Student: The target is the flagellar assembly factor FliW from Rickettsiales.

Target sequence: MFPKGLIGFSDSKNFCFSRSTKNNYKHFKLLQSLDNEQLCFLTLPILLKNKFIKDEDLNNAIKNLELSKSNIAIVLLCSTKEIDGKLKLVVNSRAPVFIDIVTQSAFQYVLHNSNYSLTHLL

Starting minibinder: MTEEEEYEEIVEFLKEYVEILRRRGYADHAEDIVEQILDVMVDMGISKEIKEAVLEELKKYINN

Backbone model:
């Protein structure tokens, strides 16, 4: 559950991941709104050590959200962006989603470093 | 996890995402987006053989 919703979708607070994949740091996951059946996001799970966001910035976000590193999952929201007439897969590296796996609560957090892109090309 | 199990999971996942793309009006982009997703998965460690097998299957699914 997203108590504050997602940026741009503040009315959508109840989401679930599609079942089917396990232990899949190399797989994508689908995040489906329970409040709006047409609202579904492709997501990319990441570890603290990853190629998109410095672990320092993720650790600071976890601290600011008052979450525990031992009970957290982190995903980046994916989307598509038209570049030169072609649709390209991108990720939001600026505002990752942090999931407290104990409480099943999720929070989208805008990182303070503005150099992270909302549309980082994959 | 065996390569066959990995293949089957990726195929089922991508079929679900293709249906989402169709609902959003991106049916004519589905094959290209699927290949981009598979390229990211290769970068994360799936084999190129699995990518090629999955891509072949998804092309059949998309074009039928």
């Amino acid at each position: 559950m997203f108590p504050k919703g997602l940026i741009g979708f503040s009315d959508s607070k109840n989401f679930c991941f599609s079942r089917s994949t396990k232990n899949n740091y190399k797989h994508f996951k689908l995040l489906q709104s329970l409040d709006n059946e047409q609202l579904c996001f492709l997501t990319l799970p990441i570890l603290l050590k990853n190629k998109f966001i410095k672990d320092e910035d993720l650790n600071n976000a976890i601290k600011n959200l008052e979450l525990s590193k031992s009970n957290i999952a982190i995903v980046l929201l994916c989307s598509t962006k038209e570049i030169d007439g072609k649709l390209k897969l991108v990720v939001n590296s600026r505002a990752p989603v942090f999931i407290d796996i104990v409480t099943q609560s999720a929070f989208q957090y805008v990182l303070h470093n503005s150099n992270y892109s909302l549309t980082h090309l994959l | 996890m065996t390569e066959e199990e990995e293949y089957e999971e990726i195929v089922e996942f991508l079929k679900e995402y293709v249906e989402i793309l169709r609902r959003r009006g991106y049916a004519d982009h589905a094959e290209d987006i699927v290949e981009q997703i598979l390229d990211v998965m290769v970068d994360m460690g799936i084999s190129k053989e699995i990518k090629e097998a999955v891509l072949e299957e998804l092309k059949k699914y998309i074009n039928n």

All structures and binding outcomes here are computed, not measured.

Does the binder bind better with E9Y, I10K, F13L and Y17R? Its Glu9 grazes target Thr21, Ile10 meets target His27, and Phe13 and Tyr17 share target Leu30 and Leu42.

Tutor: No, it is predicted to be far worse, with no reliable pose. Putting charges against a largely hydrophobic surface may be responsible.

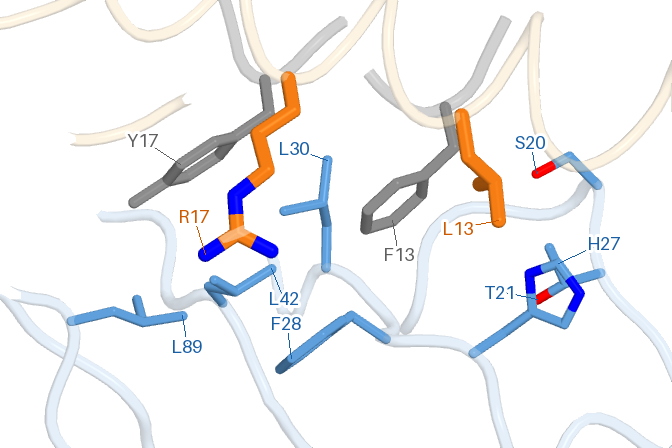
Y17R and F13L overlaid on the earlier pose, with old side chains gray, new ones orange, and target residues including Leu30 and Leu42 blue. In every panel, a dashed line is a polar contact in that particular model; the text counts only contacts that most of the models share.

Student: Do E9L, V40W and M41T push the starting design's affinity up or down? Binder Val40 and Met41 lie against target Phe28.

Tutor: Down, as modelled. Leu9 settles against target Thr21 and Trp40 additionally reaches target Leu44, Lys51 and Phe52, but Thr41 only skims Phe28, a loss the extra bulk may not repay.

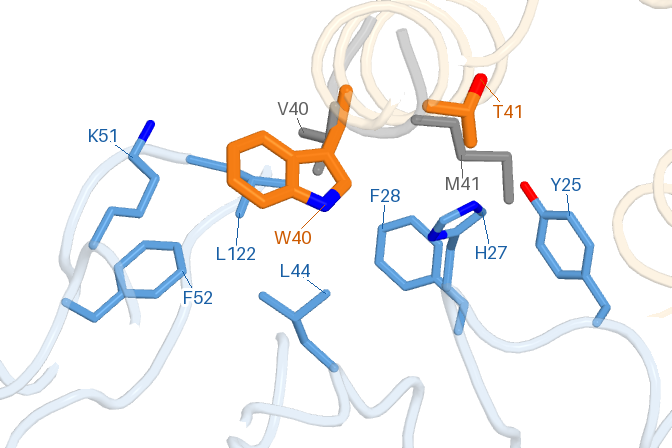
V40W and M41T near target Phe28, Lys51 and Phe52.

Student: Do E16Q, R24K, Y26R and V40S make the binder stickier? The originals touch target Leu30, Cys40, Leu87 and Phe28, respectively.

Tutor: No, less sticky by prediction. Arg26 trades target Leu87 for a hydrogen bond to Thr80, and Ser40 loses target Leu122, suggesting that hydrophobic coverage matters.

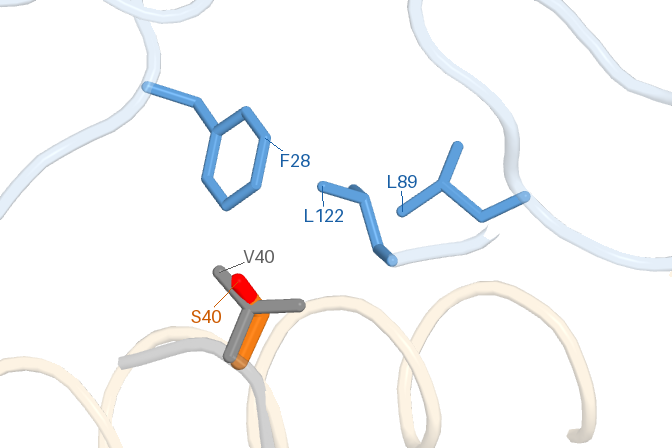
V40S beside target Phe28 and Leu122.

Student: Do E6Y, R24Y and I46W strengthen binding? Binder Glu6 brushes target His27, Arg24 hydrogen-bonds to the target's Cys40 backbone, and Ile46 meets target Lys26.

Tutor: No, predicted binding weakens. Tyr24 adds a backbone bond to target Gln38, but Trp46 scarcely reaches Lys26, perhaps fitting its loop poorly.

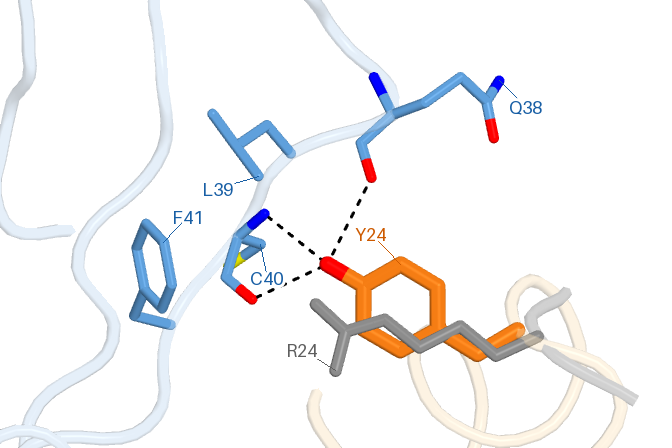
R24Y beside target Gln38 and Cys40.

Student: Is binding better with E6D, Q36F and M41K? On the binder's second helix, Gln36 hydrogen-bonds to the backbone of target Leu87 and Leu89, and Met41 rests on target Phe28.

Tutor: No, the prediction is far worse, without a dependable pose. Phenylalanine's side chain cannot make those bonds, which may contribute.

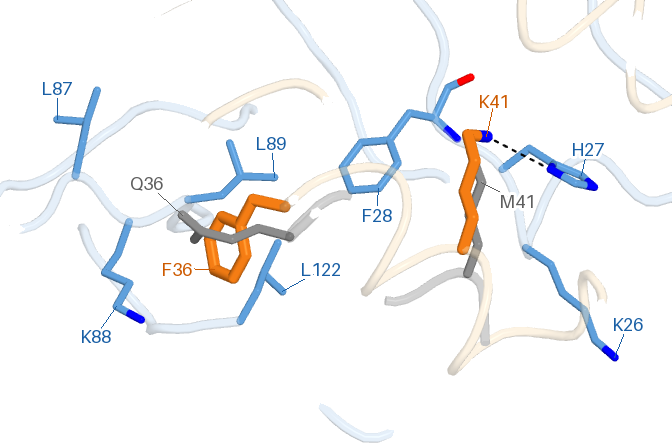
Q36F and M41K with target Phe28, Leu87 and Leu89.

Student: Which way do M1I, E16W and Y17I move affinity? Binder Met1 is peripheral, while Glu16 and Tyr17, on the first helix, contact target Leu30.

Tutor: Far down, as computed. Leu30 stays covered, but binder positions 17 and 37 both lose target Leu42. Isoleucine probably lacks the ring's reach.

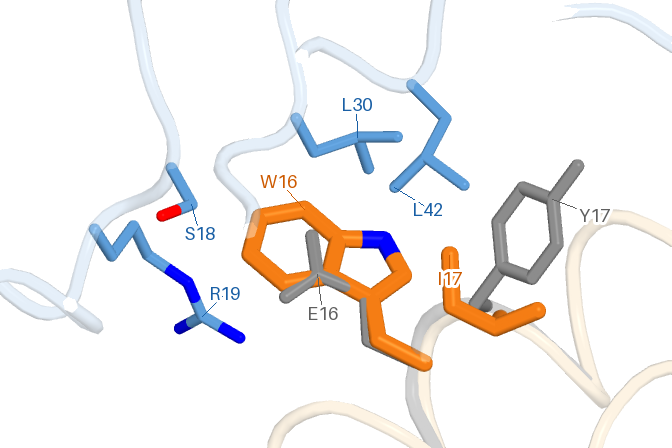
Y17I and E16W near target Leu30 and Leu42.

Student: Is the binder stickier with Y17W, Q36D and I46Y? These positions touch target Leu42, Leu89 and Lys26, respectively.

Tutor: No, it is predicted to be much less sticky, and its placement is uncertain. Aspartate lacks glutamine's length and hydrogen-bond donor, though the larger rings could also interfere.

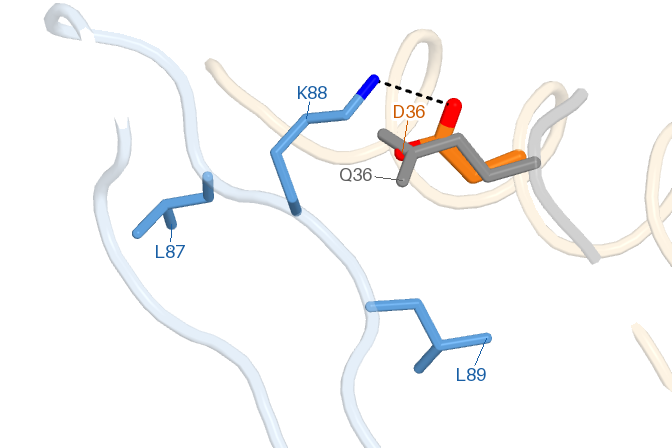
Q36D beside target Leu87, Lys88 and Leu89.

Student: Do E9D, F13Y, R24Q and D32N strengthen binding? Binder Phe13 nestles among target Phe28, Lys29, Leu30 and Leu42, while Asp32 grazes target Leu87.

Tutor: No, modelled binding gets much weaker. Tyr13 and Asn32 gain bonds to the target backbone, while Gln24 loses one. Burying a hydroxyl at 13 may cost more than it returns.

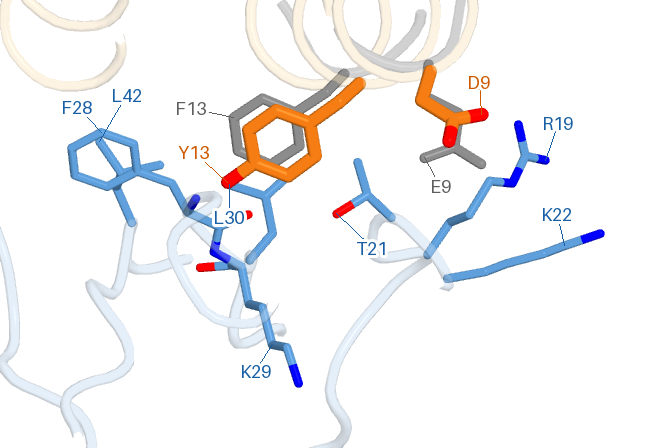
F13Y and E9D with target Thr21, Phe28 and Lys29.

Student: Is binding better with I37W, V40F and M44L? Binder Ile37 touches target Phe28 and Leu42, Val40 meets target Phe28 and Leu122, and Met44 covers target Lys26 and Leu44.

Tutor: No, far worse by prediction. Phe40 reaches further, but Trp37 loses target Leu42 and binder Leu44 makes no lasting contact. The added bulk may displace the second helix.

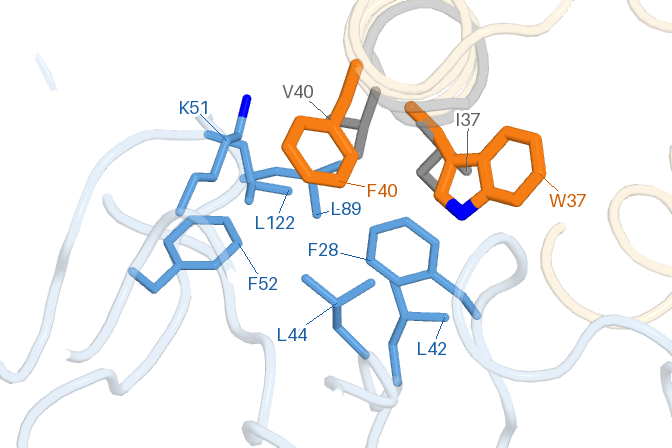
V40F and I37W near target Phe28, Leu42 and Leu89.

Student: Do M1N, F13M, H29W and I33L push affinity up or down? Besides Met1 and Phe13, this round replaces binder His29 and Ile33, both resting on target Leu87.

Tutor: Up, by prediction, so this becomes the baseline. Trp29 adds target Lys86 and Leu33 adds target Thr80, while Met13 keeps target Phe28 and Leu30. Broader packing around Leu87 plausibly helps, but no substitution is isolated.

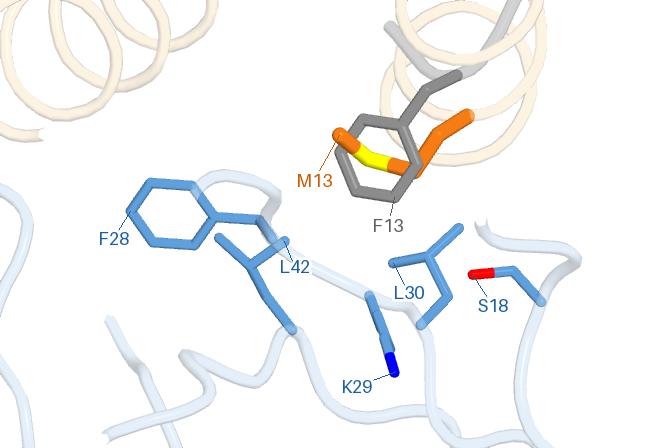
F13M among target Phe28, Leu30 and Leu42.

Student: Do I10S, Y17F, W29Y and M44K make this baseline stickier? The current residues touch target His27, Leu30, Lys86 and Leu44, respectively.

Tutor: No, it is expected to be less sticky. Ser10 and Lys44 gain hydrogen bonds, but Phe17 loses target Leu30 and Tyr29 loses target Lys86, possibly a poor exchange.

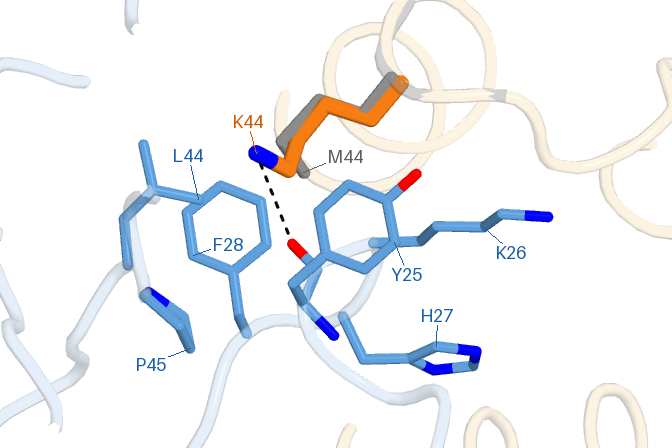
M44K near target Tyr25, Lys26 and Leu44.

Student: Do E6R, Y17P, W29N and Q36Y strengthen binding? Binder Glu6 now hydrogen-bonds to target His27, and the others touch target Leu42, Lys86 and Leu89.

Tutor: No, computed binding is far weaker, with no trustworthy pose. Proline probably disrupts the first helix, and Gln36 is gone too.

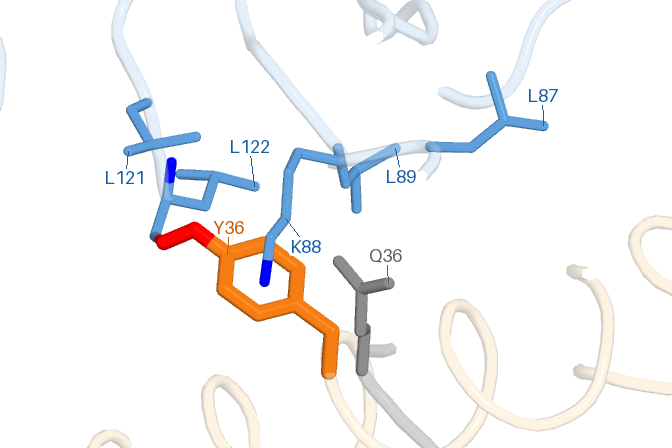
Q36Y near target Leu87 and Leu89.

Student: Is binding better with E12Q, R24E and D32E? Binder Glu12 forms a salt bridge with target Arg19, and Arg24 bonds to target Cys40.

Tutor: No, it is predicted to be about the same, so the baseline stays. Both interactions vanish, suggesting neither is essential.

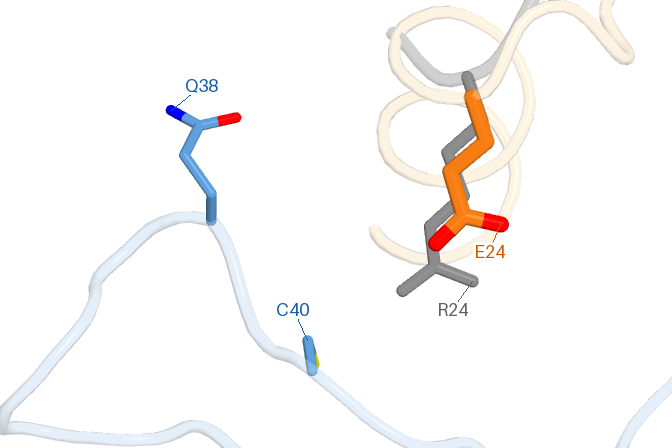
R24E near target Gln38 and Cys40.

Student: Do I10L, E12Q, Y17F and L33I push affinity up or down? Binder Ile10 meets target His27, and Leu33 meets target Thr80 and Leu87.

Tutor: Down, as modelled. Binder positions 6 and 10 lose His27 and Ile33 loses Thr80, so side-chain branching seems to matter.

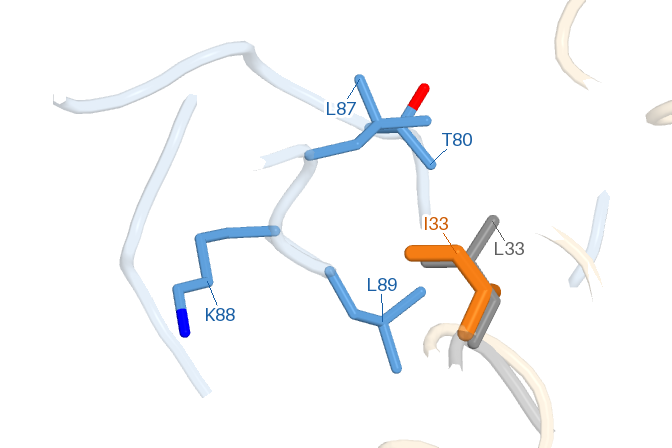
L33I beside target Thr80 and Leu87.

Student: Do E9I, Y26K and M41Q make it stickier? Binder Glu9 bonds to target Ser20 and Thr21, Tyr26 touches target Leu87, and Met41 touches target His27 and Phe28.

Tutor: Yes, stickier by prediction, giving a new baseline. Ile9 lies along target Arg19 to Thr21. Binder Lys26 keeps Leu87 and bonds to target Thr80, while Gln41 keeps Phe28 and bonds to its backbone. Combining hydrogen bonds with packing may explain the gain.

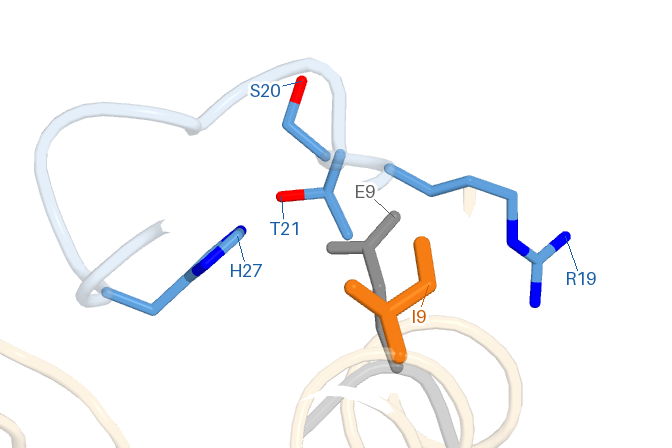
E9I beside target Arg19, Ser20 and Thr21.

Student: Do E6S, K26F, Q41R and M44T strengthen binding? They replace both new bonding residues and binder Met44, which covers target Lys26 and Leu44.

Tutor: No, expected binding is much weaker. Phe26 loses target Thr80, Arg41 bonds to target Lys26 and His27 instead of Phe28, and Thr44 loses contact. These losses probably add up.

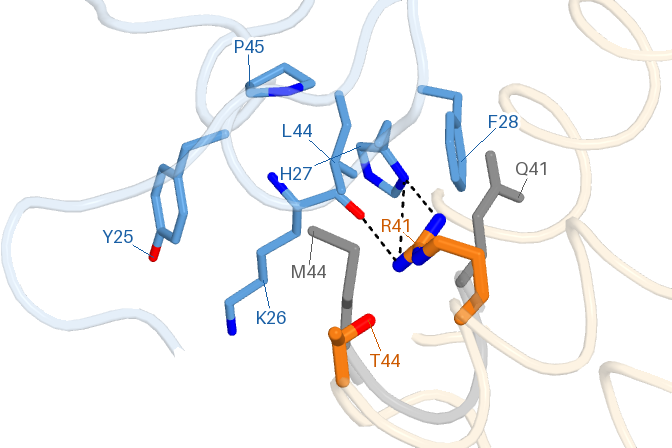
Q41R and M44T near target Lys26, His27 and Phe28.

Student: Is binding better with E6D, E16L and Q36N? Binder Glu6 grazes target Thr21, Glu16 meets target Leu30, and Gln36 retains both backbone bonds.

Tutor: No, far worse by prediction. Asp6 bonds to target His27 and Leu16 keeps Leu30, but Asn36 loses both bonds, probably being one carbon too short.

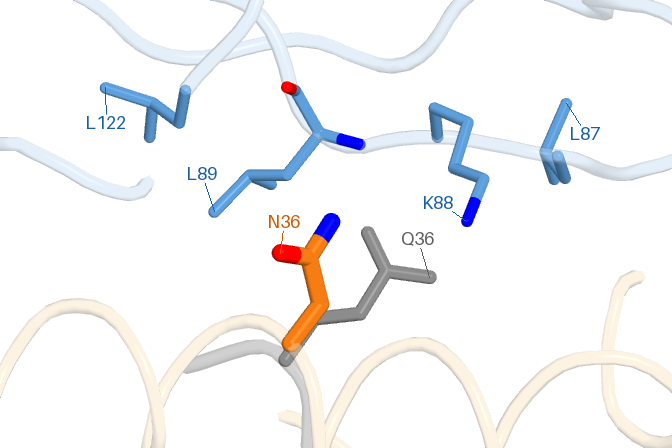
Q36N near target Leu87 and Leu89.

Student: Which design is best overall?

Tutor: The one carrying M1N, E9I, F13M, Y26K, H29W, I33L and M41Q, predicted to bind far better than the start: NTEEEEYEIIVEMLKEYVEILRRRGKADWAEDLVEQILDVQVDMGISKEIKEAVLEELKKYINN

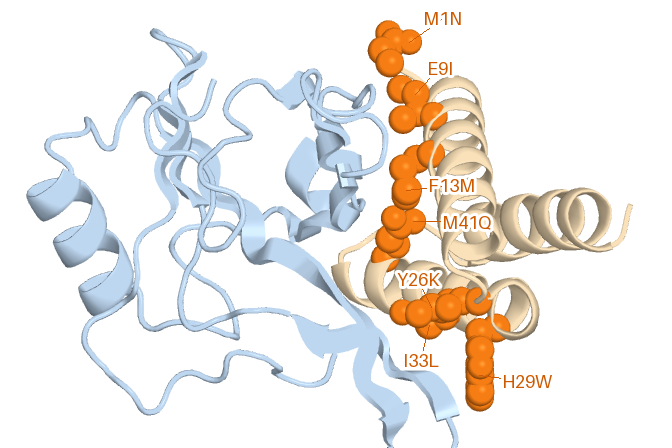
The final complex, with target pale blue, binder pale orange and changed side chains as orange spheres.

Student: What does this target want?

Tutor: The predictions favor hydrophobic coverage of target Phe28, Leu30 and Leu42 by binder Met13, Tyr17, Ile37 and Val40, and of target Leu87 by Trp29 and Leu33, with binder Ile9, Ile10 and Met44 packing nearby. They also favor long polar side chains that both pack and hydrogen-bond: binder Gln36, Gln41 and Lys26. They disfavor replacing Tyr17 or Gln36, large rings at 37 and 40, and shorter residues at 44. Because substitutions come in groups, each preference remains an inference.